Designing a minibinder against a PemK/MazF family toxin

The surface this binder covers is a patch of beta strands, bordered by a helix and loops, where nonpolar side chains lie among charged ones. It belongs to a type II toxin-antitoxin system PemK/MazF family toxin from Hyphomicrobiales. All structures and binding effects here come from computation, and none from measurement.

Target sequence: MRLPENPGPGLVLCYAYLWKREFEAGLREGRKDRPAVVVLGRRDLGPTPVLYVAPVSHSPPAASHEAVEIPAIVKRHLGLDAQASFISATELNVFVWPGPDLRPIRRASATEAASVPCHWGYLPRGLFHSLKQAIEQNRQRGAAGVINR

Starting binder, 67 residues: SSKKLKKIKSEALAFLRQNGQHQVLFDFDMEELPDEIIVEKALEEVKKISEKKYKKLLKAFEEYKAQ

In silico complex, binder last:
């Protein structure tokens, strides 16, 4: 699996995300690999950054402030599937890069596996800023929880 | 001296991470505060966990401010 050298805000990773509801139910591994967006990174603990990622799902939010929809044109550009997709603005996973939960974006033969990336690309700046703003608003009301991986 | 402040910050944040304060650390990271303000806030959180660690870091921070 090929890793980017400098993961940063807006990067869309393939990640074994652990939902808050799963964590509260006692699960320690995510049930499904999914797109996850790097929201923020911290580098003051050494050369390996600590990253915060927000999950992508096909489930619409219960309220509009709880997620940001990914426009179909952005999904096509990144190579994501055609189903309506939403980035949660109410929970994140935090981990030390690269960590054990990164996944290749596609299946490959044993000879090709090392060259498969773990990422689709970057969100457009406008969409990323909307996501960060939504997370900040939910954080201020105590509704942006963080789960350590 | 900027090196000294960053060392104090790094030690305080590492202590908070070591003690499972992930939500507090996320709040600091989202607010994008100046390092001196982060150290002040981090010391308040360290004090809640360990008086000994707090006094050590506070002494270092007061020495930094005195130069």
């Amino acid at each position: 699996m090929r890793l980017p050298e400098n993961p940063g805000p807006g990067l869309v990773l393939c990640y074994a995300y652990l939902w808050k509801r799963e964590f509260e139910a006692g699960l320690r591994e995510g049930r499904k690999d999914r797109p996850a967006v790097v929201v923020l990174g911290r580098r003051d603990l050494g050369p390996t950054p600590v990253l915060y990622v927000a999950p992508v799902s096909h489930s619409p939010p219960a309220a509009s402030h709880e997620a940001v929809e990914i426009p179909a044109i952005v999904k096509r550009h990144l190579g994501l599937d055609a189903q309506a997709s939403f980035i949660s603005a109410t929970e994140l996973n935090v981990f030390v890069w690269p960590g054990p939960d990164l996944r290749p974006i596609r299946r490959a033969s044993a000879t090709e596996a090392a060259s498969v990336p773990c990422h689709w690309g970057y969100l457009p700046r406008g969409l990323f800023h909307s996501l960060k703003q939504a997370i900040e608003q939910n954080r201020q009301r105590g509704a942006a929880g963080v789960i350590n991986r | 001296s900027s090196k000294k402040l960053k060392k104090i910050k790094s030690e305080a944040l590492a202590f908070l991470r070591q003690n499972g304060q992930h939500q507090v650390l996320f709040d600091f990271d989202m607010e994008e505060l100046p390092d001196e303000i982060i150290v002040e806030k981090a010391l308040e959180e360290v004090k809640k966990i360990s008086e000994k660690k707090y006094k050590k870091l506070l002494k270092a921070f007061e020495e930094y401010k005195a130069q």

The binder meets the target mainly through its second helix, with help from its first. Each mutant is compared with the parent sequence, the best design so far, and replaces it only if predicted to bind better. Substitutions are always in the binder.

What happens when R17D/D29K reverses two charges?

Result: The mutant is predicted to impair binding. In the first helix, position 17 trades a hydrogen bond to target N148 for contact with L45. In the second, K29 still touches target L40 but loses the aspartate's salt bridge to R42 and hydrogen bond to Y52. Lysine may be unwelcome beside that arginine.

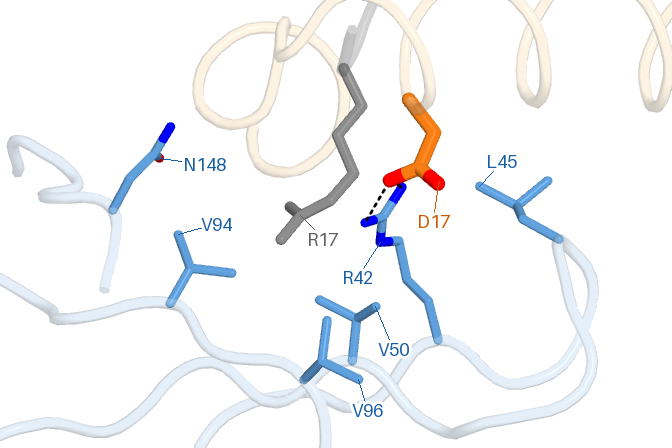
R17D near target L45 and N148, with the old side chain gray, the new one orange and target residues blue. Dashes in these pictures mark polar contacts in a single prediction; some don't hold up in repeat predictions, and the text doesn't count them.

How does H22Y/E32V fare?

Result: Binding is predicted to be impaired. Y22 reaches beyond the histidine's partner, target N148, to V50, Y52 and V94. However, V32, in the loop after the second helix, gives up the salt bridge to target K132, and binder K9 and S10 lose their bonds to D44. These losses may outweigh the larger ring's gains.

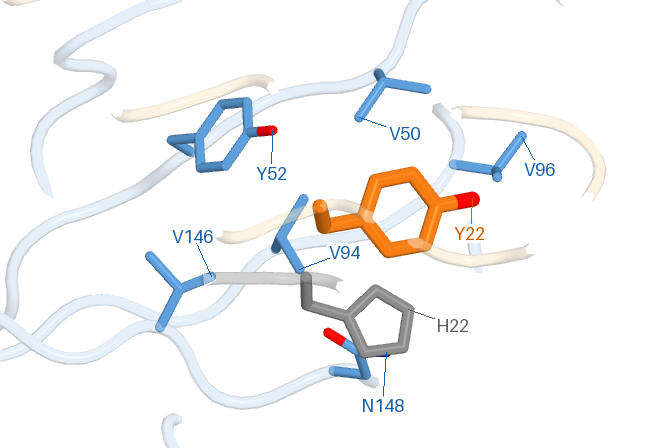
H22Y with target V50, Y52, V94 and N148.

What about Q23H/E31Q, both in the second helix?

Result: This pair is predicted to impair binding severely, and the complex cannot be modelled reliably. In the parent, Q23 hydrogen-bonds to the backbone of target A144 and V146, while E31 pairs with R139. Histidine may not reproduce the amide's geometry, and glutamine lacks the charge.

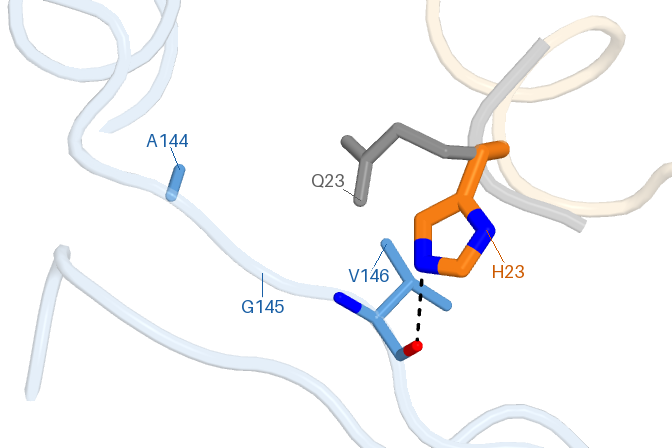
Q23H beside target A144, G145 and V146.

What follows from F26M/E32K?

Result: A large impairment of binding is predicted, with no trustworthy placement of the binder. F26 normally lies against target Y52, L92, R139 and V146, a space that flexible methionine may fill poorly. Lysine at 32 could also turn attraction to target K132 into repulsion.

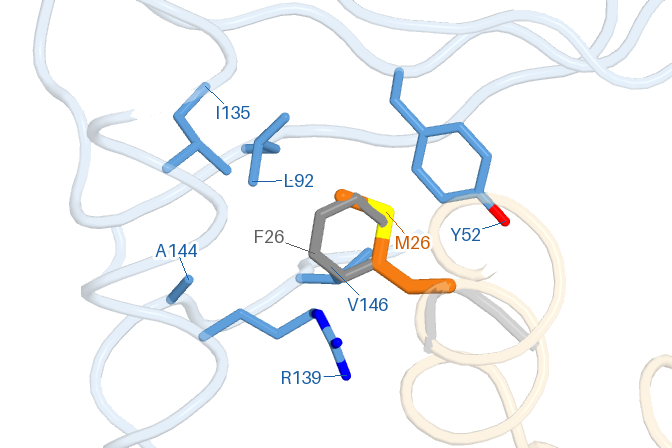
F26M overlaid on the parent's pose, among target Y52, L92, R139 and V146.

And L13M/D27N, with one substitution in each of the first two helices?

Result: The mutant is predicted to improve binding and becomes the parent sequence. L13 only grazes target R42 and D44, whereas the longer M13 rests against R42, and binder S10 gains contact with D44. N27 forfeits a salt bridge to target R139, which suggests that this bridge is dispensable, perhaps because binder E31 still supplies one.

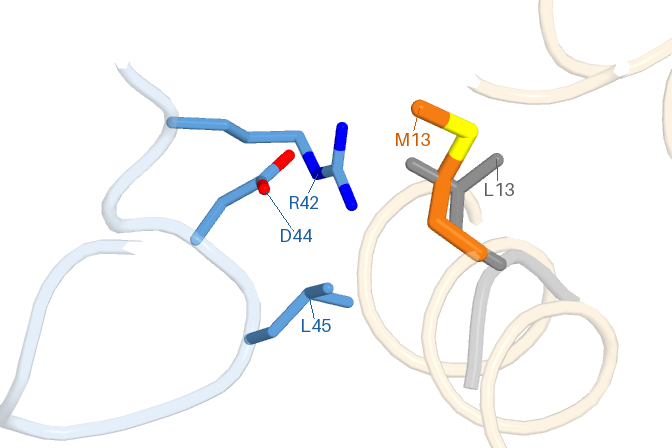
L13M near target R42, D44 and L45.

What does Q23F/M30L do to this parent?

Result: It is predicted to impair binding greatly, leaving the binding geometry uncertain. A phenylalanine side chain cannot make Q23's hydrogen bonds to the target backbone. Branched leucine may also fit poorly where M30 extends between target L40 and the helix bearing K132, E136 and R139.

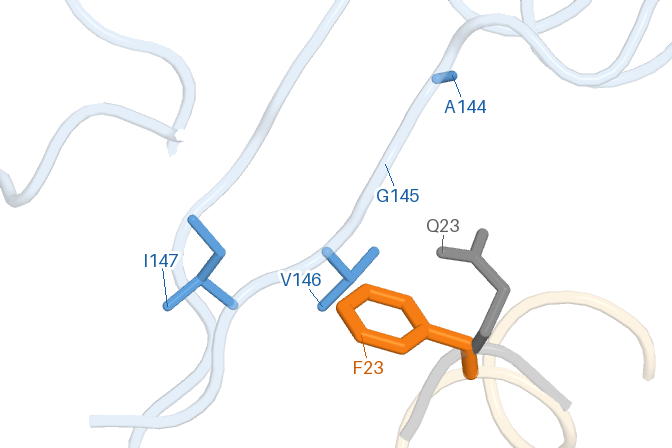
Q23F overlaid on the parent's pose, beside target A144, G145 and V146.

How do the rings introduced by S10H/E31W behave?

Result: They are predicted to impair binding sharply. H10 stays against target D44 but loses serine's hydrogen bond to its backbone. W31 scarcely reaches target R139, so with N27 already in place, neither position offers that arginine a negative charge, a plausible cost.

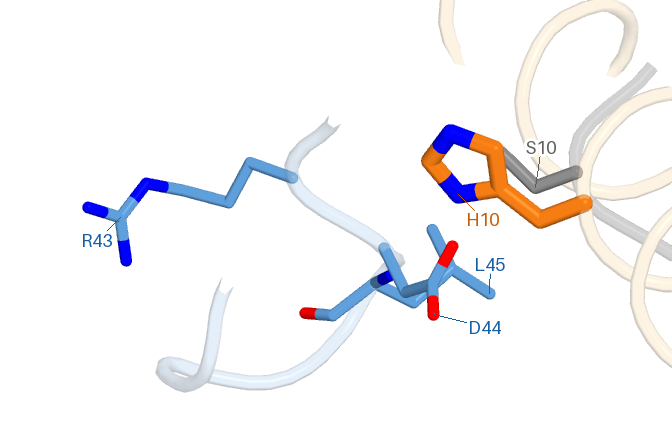
S10H beside target R43, D44 and L45.

What if R17M/E31G removes two charges?

Result: Binding is again predicted to be heavily impaired. M17 keeps contact with target L45 and V50 and adds R42, but drops the hydrogen bond to N148. G31 loses the salt bridge to target R139, and glycine may destabilize the helix. Binder F26 and D29 also lose hydrogen bonds to target Y52.

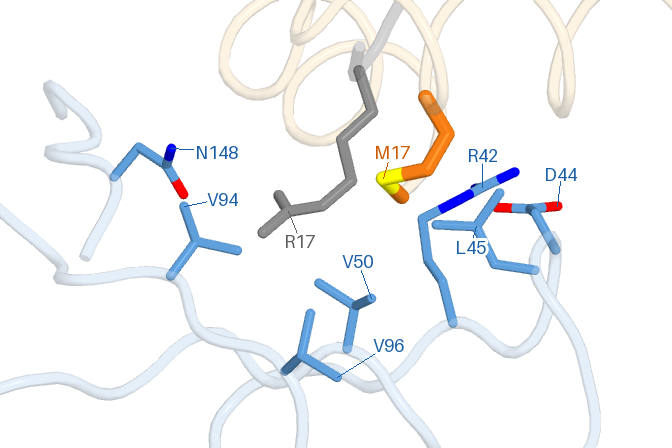
R17M with target R42, L45, V50 and N148.

What comes of D29F/I38L?

Result: These substitutions are predicted to improve binding, and both enter the parent sequence. F29 gives up the salt bridge to target R42 and the hydrogen bond to Y52, instead laying its ring against R42, L45 and Y52. Binder F26 gains contact with target I135. Covering this surface with a flat ring may be worth more than the polar bonds. Position 38, in the third helix, has no lasting target contact either way, though it could contribute through the fold.

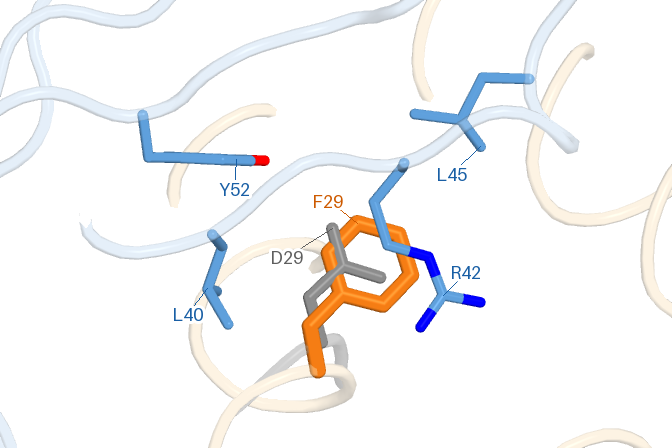
D29F among target L40, R42, L45 and Y52.

How do the smaller side chains of F29S/M30V perform?

Result: They are predicted to impair binding drastically, and no dependable complex emerges. Serine probably cannot cover the surface under F29. Valine is shorter than M30, which spans target L40 and the helix around I135, and is less suited to a helix.

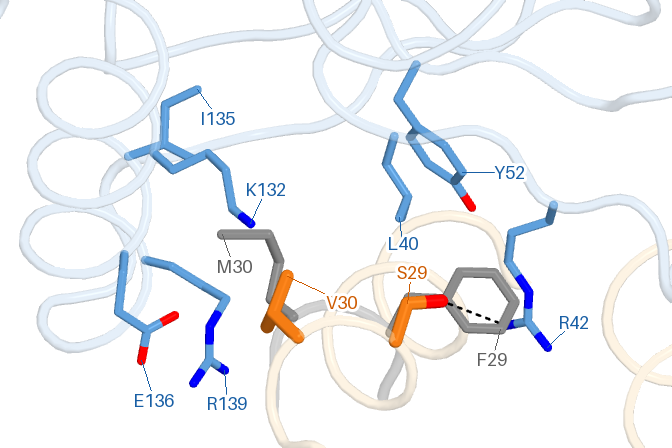
F29S/M30V with target L40, R42, Y52, I135 and R139.

What about M13L/R17W in the first helix?

Result: An improvement in binding is predicted, and this becomes the parent sequence. W17 sacrifices the hydrogen bond to target N148 but extends contact from L45 and V50 to V94 and V96, a nonpolar patch suited to a broad indole. Restoring L13 loosens that position's contact with target L45, so tryptophan is the likelier contributor.

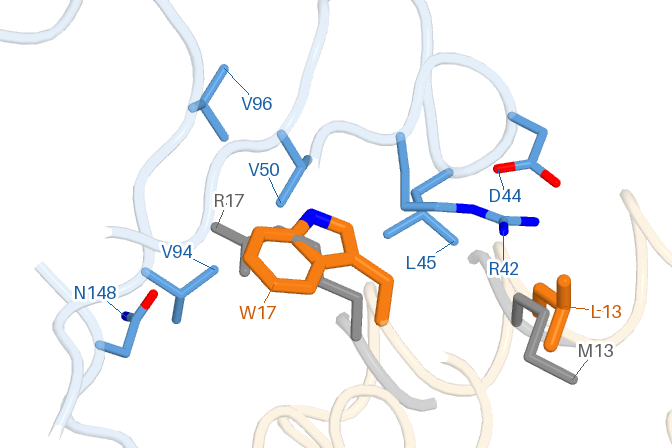
M13L/R17W near target L45, V50, V94 and V96.

Where does L13K/Q23S lead?

Result: This mutant is predicted to impair binding substantially. Unlike the loosely engaged leucine, K13 forms a salt bridge with target D44, but it also approaches positively charged R42. S23 still touches target V146, yet seems too short for glutamine's hydrogen bonds to the backbone. Binder W17 also loses target V96.

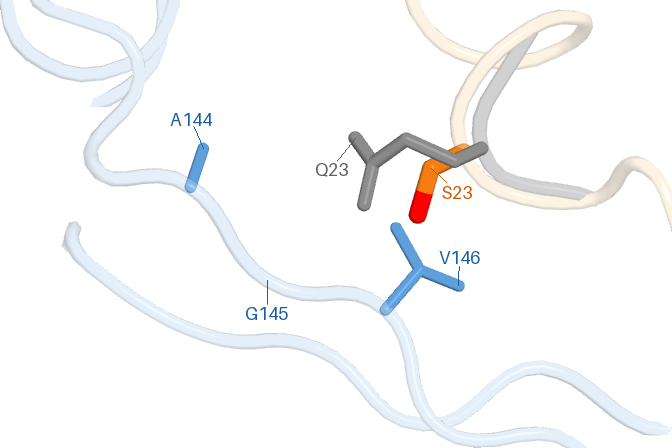
Q23S beside target A144, G145 and V146.

What is the effect of the two hydroxyls in F26Y/F29S?

Result: The pair is predicted to impair binding strongly. Y26 keeps phenylalanine's neighbours but loses its backbone hydrogen bond to target Y52. S29 hydrogen-bonds to target R42 and touches L40, while letting go of L45 and Y52. Lost coverage, a poorly accommodated tyrosine hydroxyl, or both could be responsible.

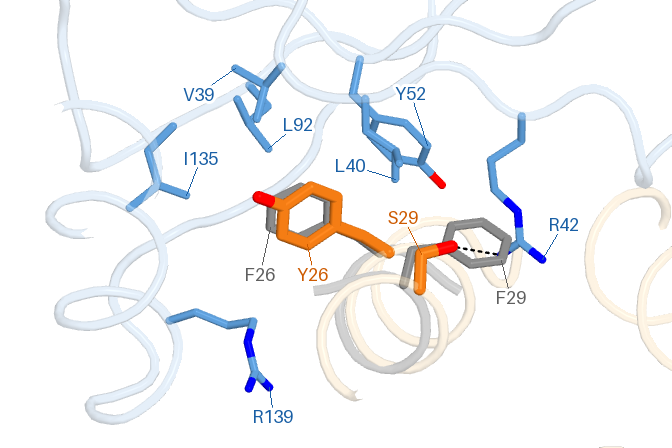
F26Y/F29S among target L40, R42, Y52, L92 and I135.

How does W17L/F29E compare?

Result: Predicted binding is greatly impaired. L17 retains target L45 and V50 but no longer reaches V94 or V96. E29 forms a salt bridge with target R42 while losing L45 and Y52. The charge pair apparently cannot make up for the surface that the two rings covered.

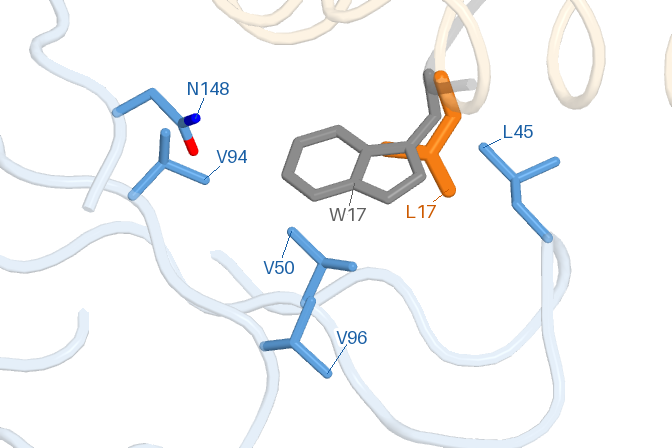
W17L with target L45, V50, V94 and V96.

And what of F26Y/F29L?

Result: It is predicted to impair binding severely, with the binder's position too uncertain to read contacts. Leucine is nonpolar but lacks the flat face that F29 presents to target R42 and Y52. Since Y26 again adds a hydroxyl near target L92 and I135, neither substitution can be blamed alone.

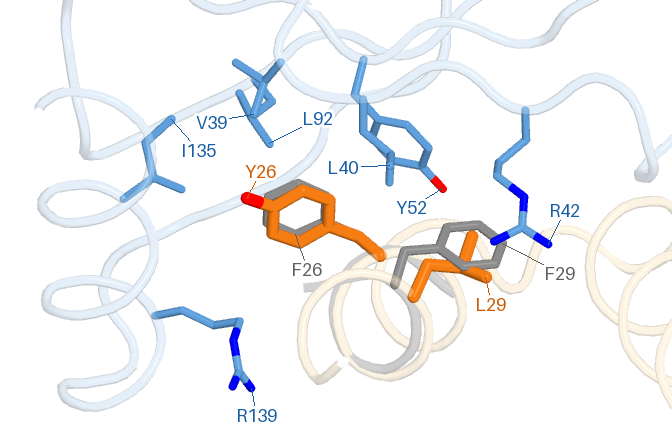
F26Y/F29L with target L40, R42, Y52, L92 and I135.

What happens with H22P/Q23N?

Result: Here too, binding is predicted to be strongly impaired. P22 touches target V146 and N148 but loses histidine's contact with V94 and its backbone hydrogen bond to Y52. N23 preserves the hydrogen bonds to target A144 and V146, though not the contact with G145. Proline may distort the helix, consistent with binder F26 losing its bond to target Y52 and M30 slipping from I135.

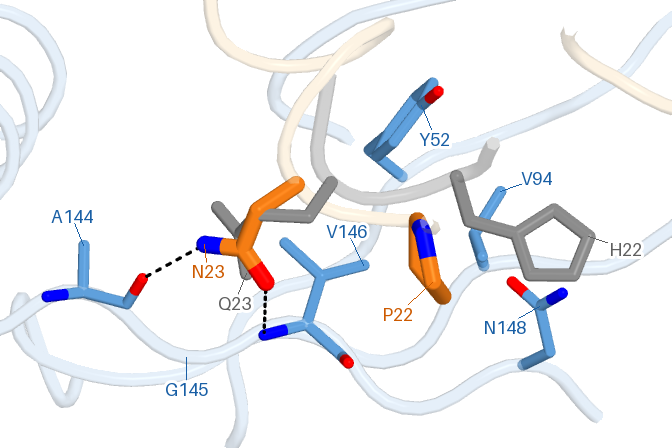
H22P/Q23N near target Y52, V94, A144, V146 and N148.

What does S10R/N27T do?

Result: It is predicted to leave binding essentially unchanged, so the parent sequence stays. R10 leans on target D44, which serine only brushes, but forms no salt bridge. T27 contacts target R139 much as asparagine does.

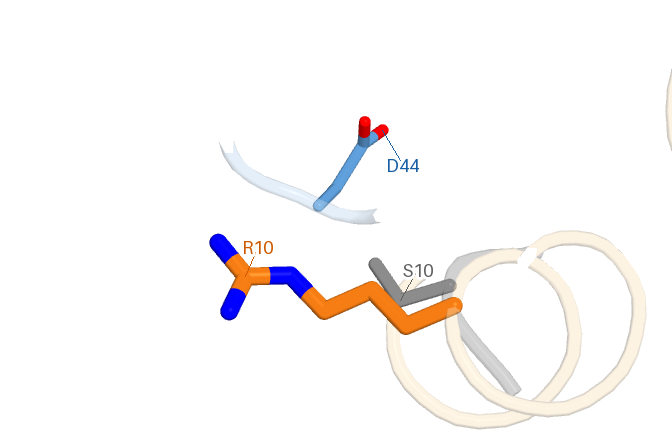
S10R beside target D44.

The best design carries R17W/D27N/D29F/I38L. It has a confidently modelled interface and is predicted to bind far better than the starting binder.

Final sequence: SSKKLKKIKSEALAFLWQNGQHQVLFNFFMEELPDEILVEKALEEVKKISEKKYKKLLKAFEEYKAQ

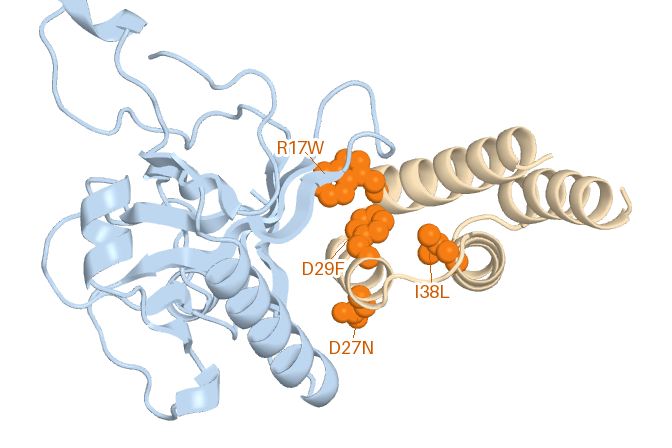
The final complex, with the target pale blue, the binder pale orange and side chains that differ from the start as orange spheres.

What, then, does this target want? Every mutant pairs two substitutions, so individual preferences are inferences. The predictions favor an aromatic and nonpolar core in the binder: W17 over target L45, V50, V94 and V96; F26 among Y52, L92, I135 and V146; F29 across L40, R42, L45 and Y52; and unbranched M30 against the target helix.

Around that core, they favor binder H22 near target Y52 and V94, the amide of Q23 bonded to the backbone of A144 and V146, and acidic E31 and E32 facing R139 and K132. Positions 10 and 27 appear more forgiving. The predictions argue against shrinking the core side chains, adding a hydroxyl at 26, putting proline at 22, replacing Q23, removing the charges at 31 and 32, or trading an aromatic contact for a salt bridge.